The target is acylphosphatase from Thermogymnomonas acidicola.

Target sequence: MGMKSYRVRFFGRVQGVNFRRSTADMARRLGVRGWVMNMPDGSVEALLQGPEERVRELVDYCRTSIRLASVTRVQLEEVEAEEFMDFTVRL

Starting antibody Fv (heavy chain H: and light chain L:, each numbered sequentially; target residues have no prefix): VH: EVQLQQSGPELVKPGASVKISCKASGYTFTDYYMHWVKQSHGKSLEWVGYTYLKVGLTGYNQKFKSKATLTLDNSSRTAYMELRSLTSEDSAVYYCVRFDYTGDGHILAYWGQGTTLTVSS VL: DIKMTQSPSSMYASLGERVTITCKASQGIDNYLSWFQQKPGKSPKTLIYRASNLADGVPSRFSGSGSGQDYSLTISSLEYEDMGIYYCLQAYKAPATFGAGTKLELK

The two are predicted to dock like this:
């Protein structure tokens, strides 16, 4: 039941491959809030808010199940953040 | 057809509690957030909170956390809002609302008909 | 909490007139703004979601625009059935917050 916030960074072929949209669609199905955005270095950063088990499910989905993407490295860190009411795709 | 049918008007005394129901039909009840909204003075709208059965989440506007308890019963496809320690300031119309996600955001597509609560001596 | 400042609080307009109602958020809300219409004795009805998307069944004379903190609802040519109260809502960050409403009356 505890809502926690995690900053996550995905590396690899993760831009231009429907990664942000796929992440957002799955986040909404899992009840995970926050945002996902492309970073200038070619990585994707996300803030993921939800129960730890649901956040881990989403991260595993993003690593393994987005057909056109190839994730080579993931960084994950628990952080303090304001609570979002939806999952936003940022530029 | 999606429908949200709320319980009827309530006239109650200060200090009592009331439980307002919202019966859902026409969709898979567990797959959607149910939100609650208070409308005071015929104009002022305030978000109370939500329930989401699929994940077991309940969230509250902090303003209402000591006033309202939001619950669900999946077998009857009914959402509930209990309001406690009622005062005249709790007199309002209360709505249940289903949030729909469209891939590009969300929409409050389906509103219940409202339940009028009057708290009077 | 994100404050939604809605303007004007009330207005009179003539049939056929172009009407614009505004909402300003106290911070950016990434277009997570909806517009609702409420007629006397009835539940609110969603007109616009995500700032500019027209909800199903809403006449094309309604449109939404804006970004960041500043949003507008426009009725291109006012019709009699458009009388009522209009609200904006942000659902970007908890708690979701509504504007105070704009009462639109026939001149």

All structures and effects on binding described here are computed predictions rather than measurements.

## Mutant 1

L:Y92F removes the hydroxyl from a CDR-L3 tyrosine that packs against F84, hydrogen-bonds to R90 and makes a backbone-to-backbone hydrogen bond with M85. Modelled with the target, this mutant seems about the same as a binder, so the starting design remains the parent sequence. Phenylalanine keeps the F84 and M85 contacts and gives up only the bond to R90, which suggests the hydroxyl adds little.

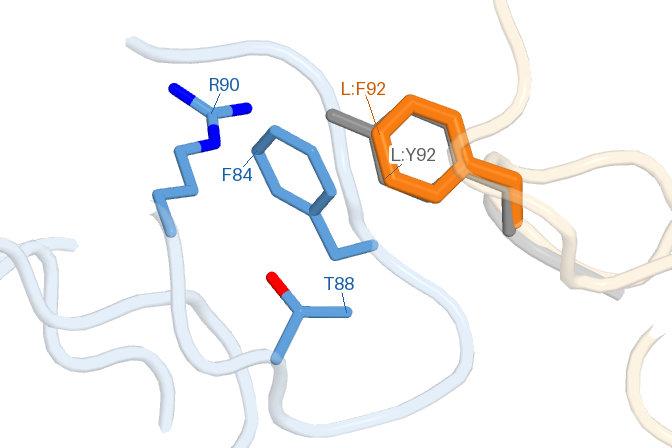
L:Y92F near F84, T88 and R90, with the old side chain in gray, the new one in orange and target residues in blue. The close-ups each come from a single predicted structure, whose polar contacts are dashed; a bond that most other predictions lack is treated as absent in the text.

## Mutant 2

H:Y50D/L:A94Y changes a CDR-H2 tyrosine that hydrogen-bonds to R33, and a CDR-L3 alanine that sits against E83 and M85 while bonding to the E83 backbone. Relative to the parent sequence, the pair makes a far poorer predicted binder. No reliable pose emerges. Aspartate may be too short to replace tyrosine, or the new ring may crowd the alanine's site, but the effects cannot be separated.

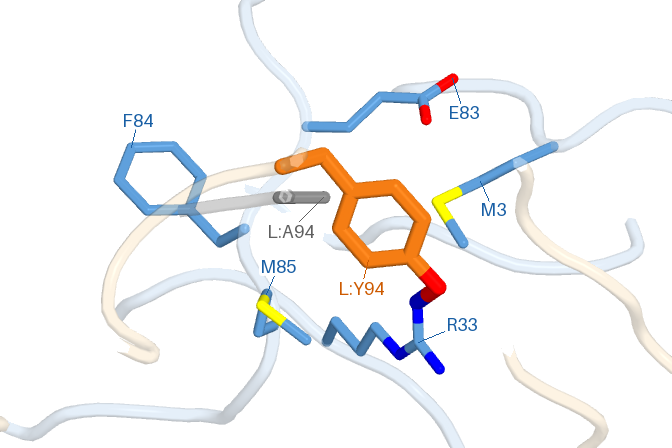
L:A94Y with R33, E83, F84 and M85.

## Mutant 3

H:Y101N replaces a CDR-H3 tyrosine that rests against D86. Engagement with the target likely strengthens, and this becomes the parent sequence. The asparagine hydrogen-bonds to the M85 backbone. A compact amide plausibly suits this acidic loop, with its available backbone groups, better than a ring leaning on an aspartate.

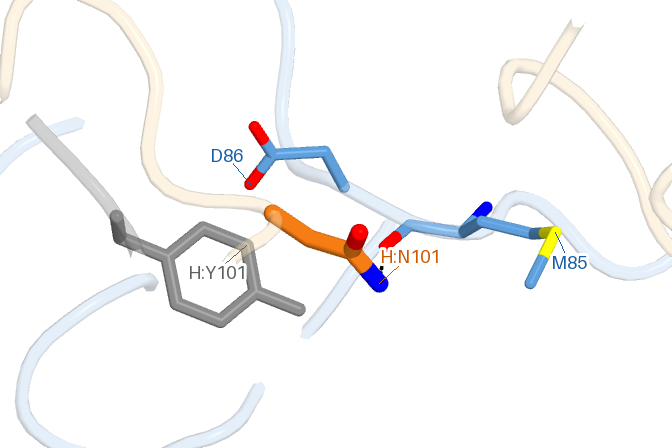
H:Y101N beside M85 and D86, with the old binder laid onto the new pose.

## Mutant 4

L:Y32W/L:Y92R alters two tyrosines. L:Y32 in CDR-L1 hydrogen-bonds to D86 and packs against D86 and T88, while L:Y92 contacts F84, M85 and R90. Predicted affinity falls sharply, and the complex cannot be modelled with confidence. Tryptophan may fit poorly, and arginine trades the ring on F84 for a positive charge near R90. Either could be responsible.

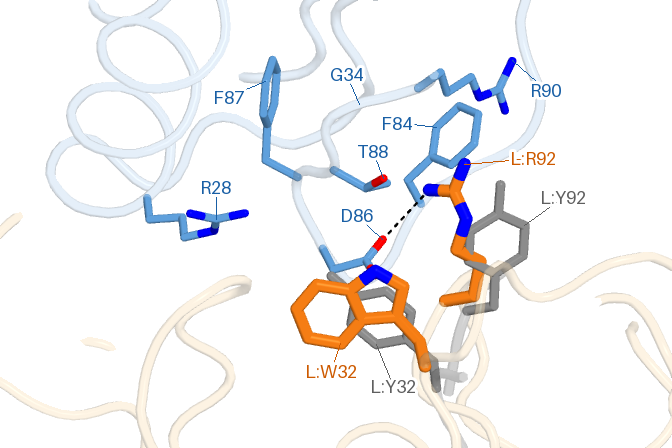
L:Y32W/L:Y92R with F84, D86, F87, T88 and R90.

## Mutant 5

H:Y50N shortens the tyrosine that, in the current parent sequence, hydrogen-bonds to both R33 and E83. In the modelled complex it appears to be a much weaker binder, with no dependable pose. Asparagine can form hydrogen bonds too, but probably cannot span the same distance or fill the space of the ring.

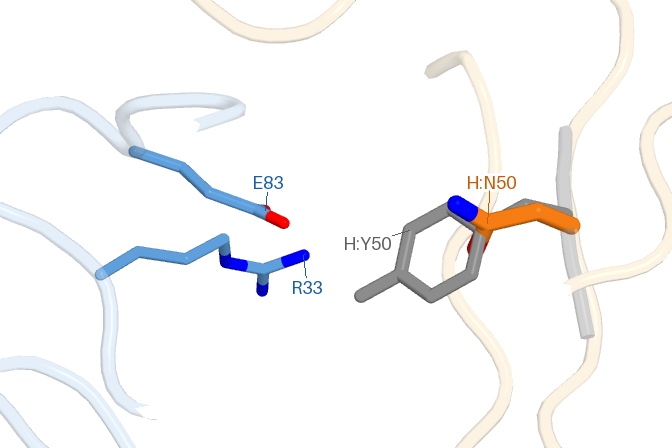
H:Y50N near R33 and E83, with the mutant laid onto the earlier design's pose.

## Mutant 6

H:N101W/H:G103Y puts two aromatics into CDR-H3, replacing the asparagine bonded to the M85 backbone and a glycine that grazes R28. Compared with the parent sequence, this is predicted to bind far less well. Its placement on the target is uncertain. Losing the amide, adding bulk and restricting the glycine's backbone freedom could all contribute.

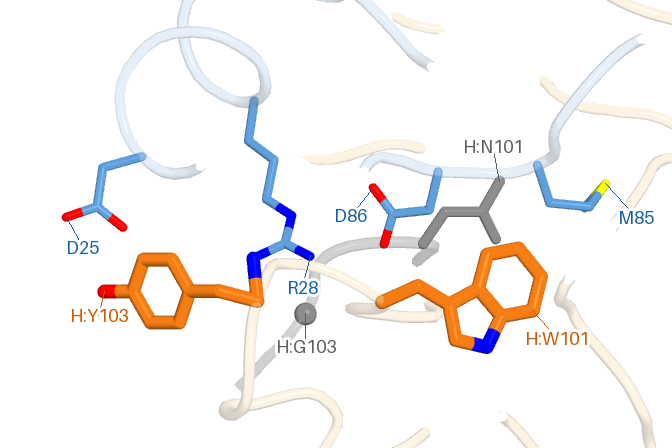
H:N101W/H:G103Y with D25, R28, M85 and D86.

## Mutant 7

H:V55E introduces a charge at a CDR-H2 valine that packs against P51 and R54. Engagement likely drops steeply, and no convincing pose remains. A nearby arginine might seem to invite glutamate, but the valine probably provides nonpolar contact with the proline ring and the arginine's carbon chain, where a carboxylate is costly to bury.

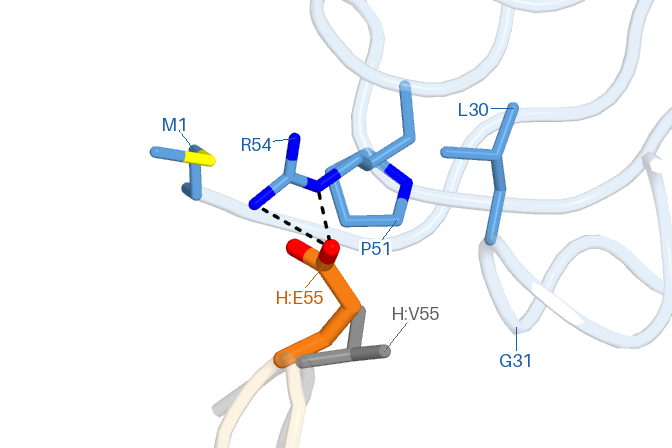
H:V55E with L30, G31, P51 and R54.

## Mutant 8

L:Y92E/L:K93G changes the tyrosine on F84 and the adjacent lysine, which packs against E82 and F84 and forms a salt bridge with E82. Expected affinity is greatly reduced, with no trustworthy model of the complex. Together the substitutions strip away both side chains covering F84 and add negative charge near an acidic loop, which may explain the loss.

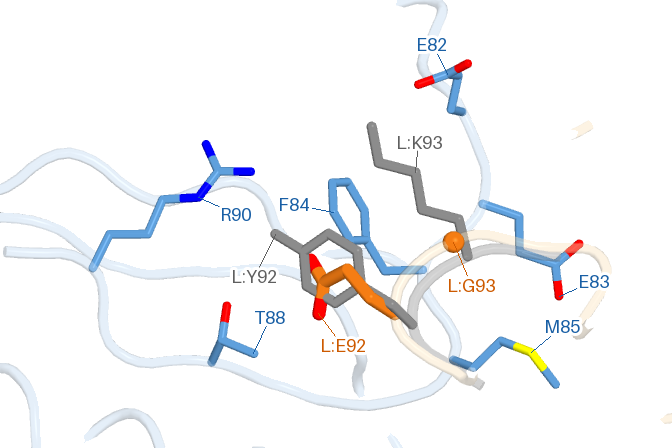
L:Y92E/L:K93G near E82, F84, M85 and R90, with the mutant laid onto the earlier design's pose.

## Mutant 9

H:Y50H offers a smaller ring in place of the tyrosine bonded to R33 and E83. This mutant models as a far weaker binder and has no well-defined pose. Being aromatic and polar is apparently insufficient. Like aspartate and asparagine, histidine lacks tyrosine's reach.

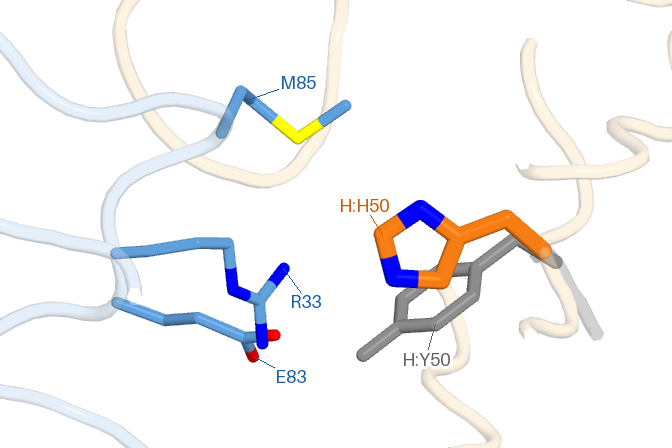
H:Y50H with R33, E83 and M85.

## Mutant 10

H:Y50L/L:K93L replaces the tyrosine bonded to R33 and E83, and the lysine paired with E82, with leucines. Against the parent sequence, the result is a poorer predicted binder.

H:L50 only brushes R33 and M85, while L:L93 keeps the packing on E82 and F84 without the salt bridge. CDR-H2 contacts also shift: H:V55 gains L30, but H:K54 loses its hydrogen bonds to R29 and R54, and H:L57 leaves P51. The shortened side chain at H:50 is a plausible cause, given the earlier substitutions there.

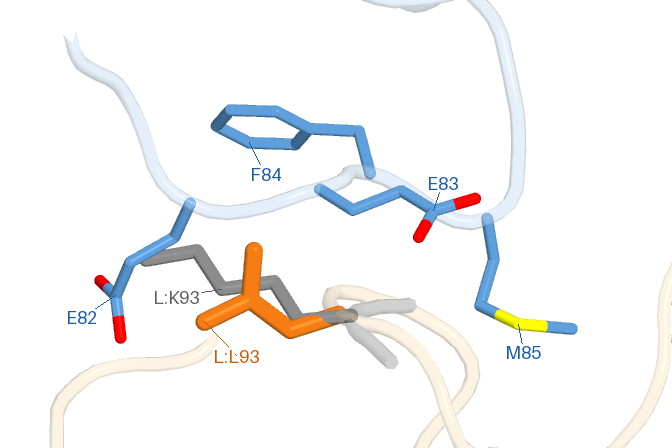
L:K93L with E82, E83, F84 and M85.

## Mutant 11

H:G103W places the largest side chain at the CDR-H3 glycine that lightly touches R28. Engagement with the target likely fades severely, and the pose becomes unreliable. With the glycine changed on its own, the inference is firmer that this position needs either minimal bulk or a backbone shape that glycine allows.

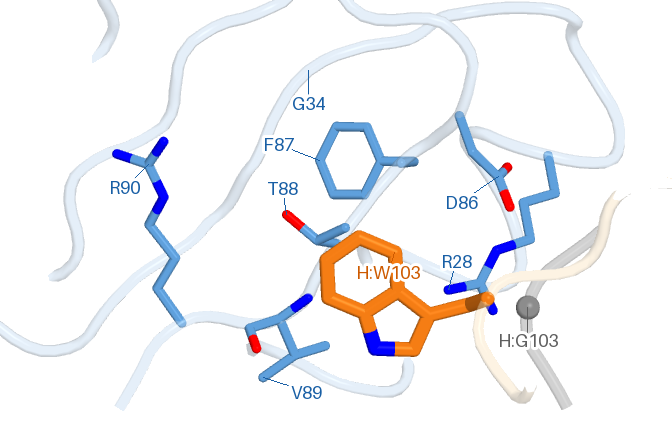
H:G103W near R28, D86, F87 and T88, with the mutant laid onto the earlier design's pose.

## Mutant 12

H:L57P changes a CDR-H2 leucine lying against M3 and P51. Predicted affinity worsens greatly, and no credible pose is found. Proline is also nonpolar, but it is shorter, lacks a backbone NH and constrains the chain, so it may both lose the packing and distort the loop.

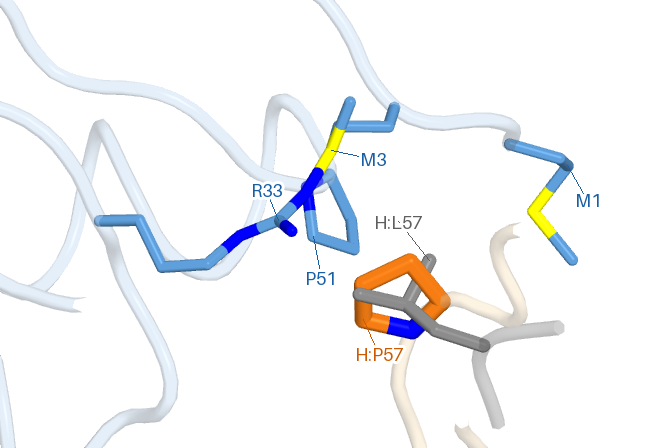
H:L57P with M1, M3, R33 and P51.

## Mutant 13

H:Y33E/L:K93L replaces a CDR-H1 tyrosine that hydrogen-bonds to R33, along with the lysine that contacts E82 and F84. Modelled with the target, it appears to be a stronger binder and becomes the parent sequence.

H:E33 forms a salt bridge with R33, and H:Y50 now packs against that arginine instead of hydrogen-bonding to it. L:L93 again preserves the packing on E82 and F84. The new charge pair is a plausible source of the gain, though neither substitution is tested alone. The lysine's salt bridge is evidently dispensable here.

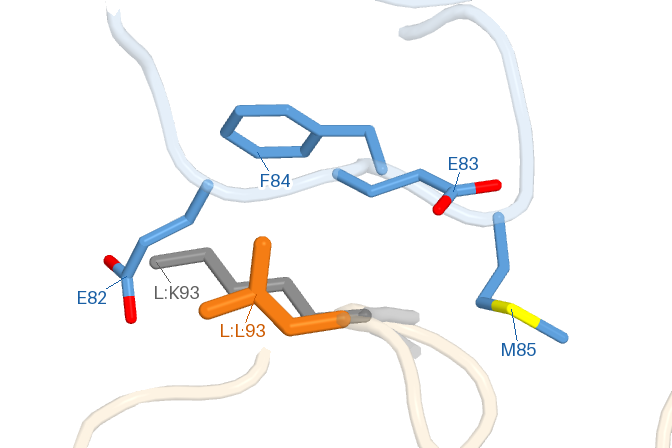
L:K93L beside E82, F84 and M85.

## Mutant 14

H:G103D/L:L93M changes the glycine, whose backbone now hydrogen-bonds to R28, and the leucine on E82 and F84. Relative to the parent sequence, the pair is expected to bind more weakly. Methionine retains the leucine's contacts, whereas the aspartate loses the R28 bond and lands near D25. That points toward charge repulsion, on top of the apparent preference for glycine at H:103.

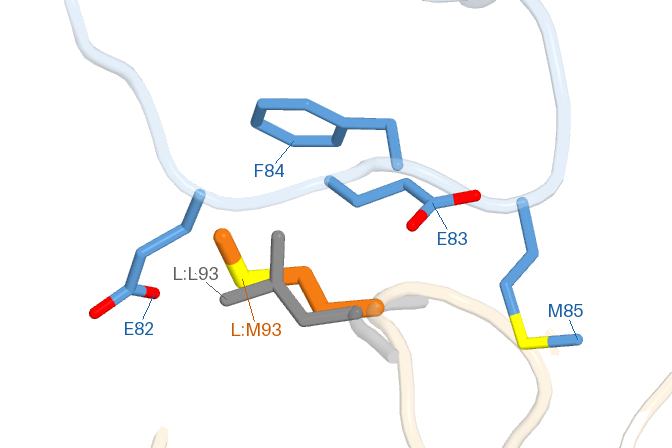
L:L93M with E82, E83, F84 and M85.

## Mutant 15

H:N101R/H:G105R adds two arginines to CDR-H3, at positions that both make only slight contact with R28 and D86 in this parent sequence. Engagement likely holds steady, and the pair is not carried forward. H:R101 packs against D86 and forms a salt bridge with it, but also approaches the positive R33, while H:R105 just grazes D86. Attraction and repulsion may cancel.

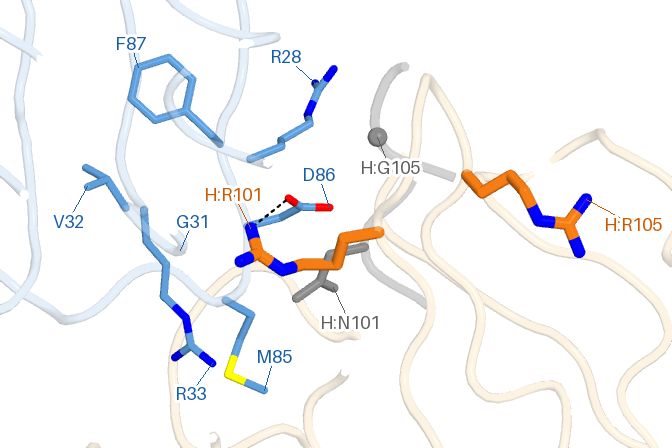
H:N101R/H:G105R with R28, R33, M85 and D86.

## Mutant 16

H:K54R/H:V55L enlarges two CDR-H2 residues. The lysine hydrogen-bonds to the R29 backbone and, through its own backbone, to R54, while the valine touches P51. Computed affinity declines. H:R54 loses both bonds and only skims the surface, and H:L55 packs against G31 and R54 instead of P51. These substitutions look conservative, but the loop's fit seems sensitive to side-chain shape.

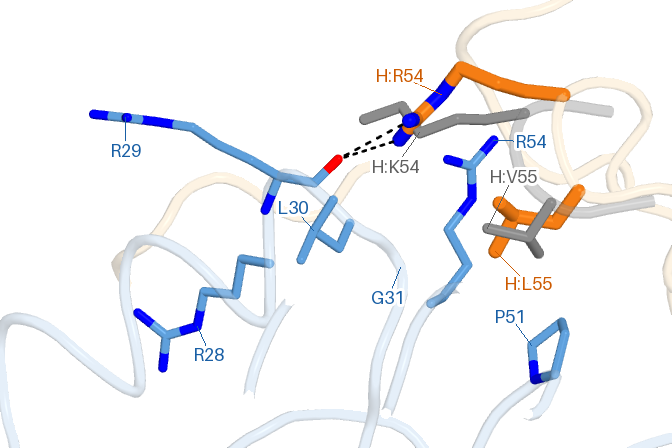
H:K54R/H:V55L with R29, L30, G31, P51 and R54.

## Mutant 17

L:L33V/L:A91G trims a CDR-L1 leucine with no consistent target contact and a CDR-L3 alanine at the edge of M85. The modelled mutant is seemingly a stronger binder, and both substitutions are kept. L:V33 still makes no steady contact, L:G91 remains marginal to M85, and H:Y50 stops packing against R33. The contacts do not explain the gain, though an indirect effect on the neighboring L:Y32 and L:Y92 is possible.

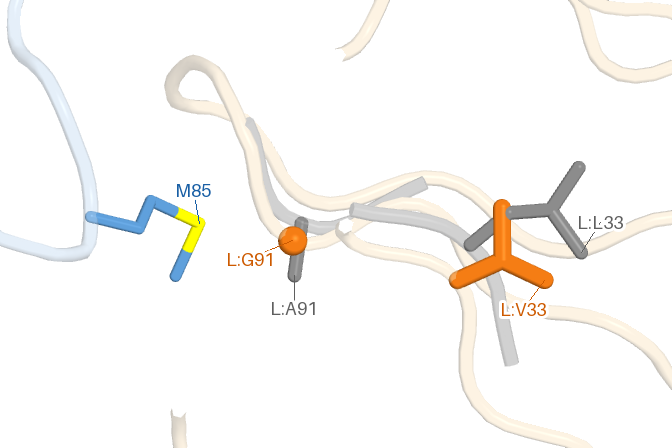
L:L33V/L:A91G with M85.

## The resulting design

Mutant 17 is the best design overall, carrying H:Y33E/H:Y101N/L:L33V/L:A91G/L:K93L. It is predicted to bind far better than the starting antibody, with a confidently modelled interface.

Final sequence: VH: EVQLQQSGPELVKPGASVKISCKASGYTFTDYEMHWVKQSHGKSLEWVGYTYLKVGLTGYNQKFKSKATLTLDNSSRTAYMELRSLTSEDSAVYYCVRFDNTGDGHILAYWGQGTTLTVSS VL: DIKMTQSPSSMYASLGERVTITCKASQGIDNYVSWFQQKPGKSPKTLIYRASNLADGVPSRFSGSGSGQDYSLTISSLEYEDMGIYYCLQGYLAPATFGAGTKLELK

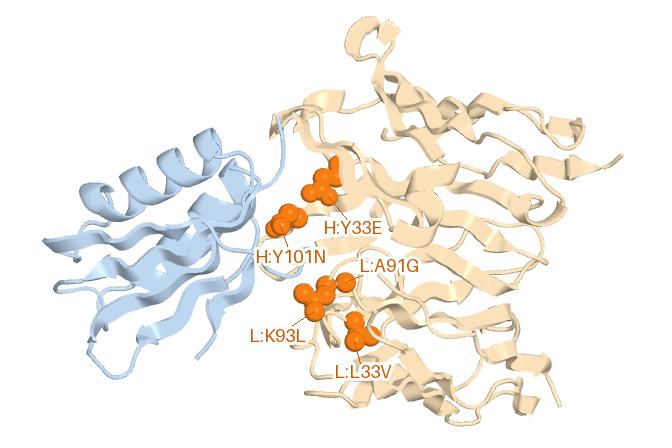
The final complex, with the target in pale blue, the binder in pale orange and side chains that differ from the start as orange spheres.

## What the target wants

The predictions favor close coverage of the E82 to D86 loop and the strand after it. L:Y92 and L:A94 bond backbone to backbone with M85 and E83, while H:W47, L:A94 and L:A96 pack around M85. F84 appears to want an aromatic at L:92 and an aliphatic stretch at L:93, where leucine serves. L:Y32 covers D86 and T88 and bonds to the F87 backbone. D86 suits hydrogen-bond donors, supplied in the final model by H:N101 and H:H106.

Across the rest of the site, the models favor glutamate at H:33 to pair with R33, glycine at H:103 for a backbone bond to R28, and lysine at H:54 to reach the R29 backbone. The patch formed by M3, P51 and R54 suits the nonpolar H:V55 and H:L57. Tyrosine is worth keeping at H:50: every mutant replacing it is predicted to be weaker, even though it is not among the final model's main contacts.

The predictions argue against bulk or negative charge at H:103, glutamate at H:55, proline at H:57 and, less certainly, charged replacements for L:Y92. Judge any added charge against all its neighbors, since D25 lies near R28 and R33 near D86.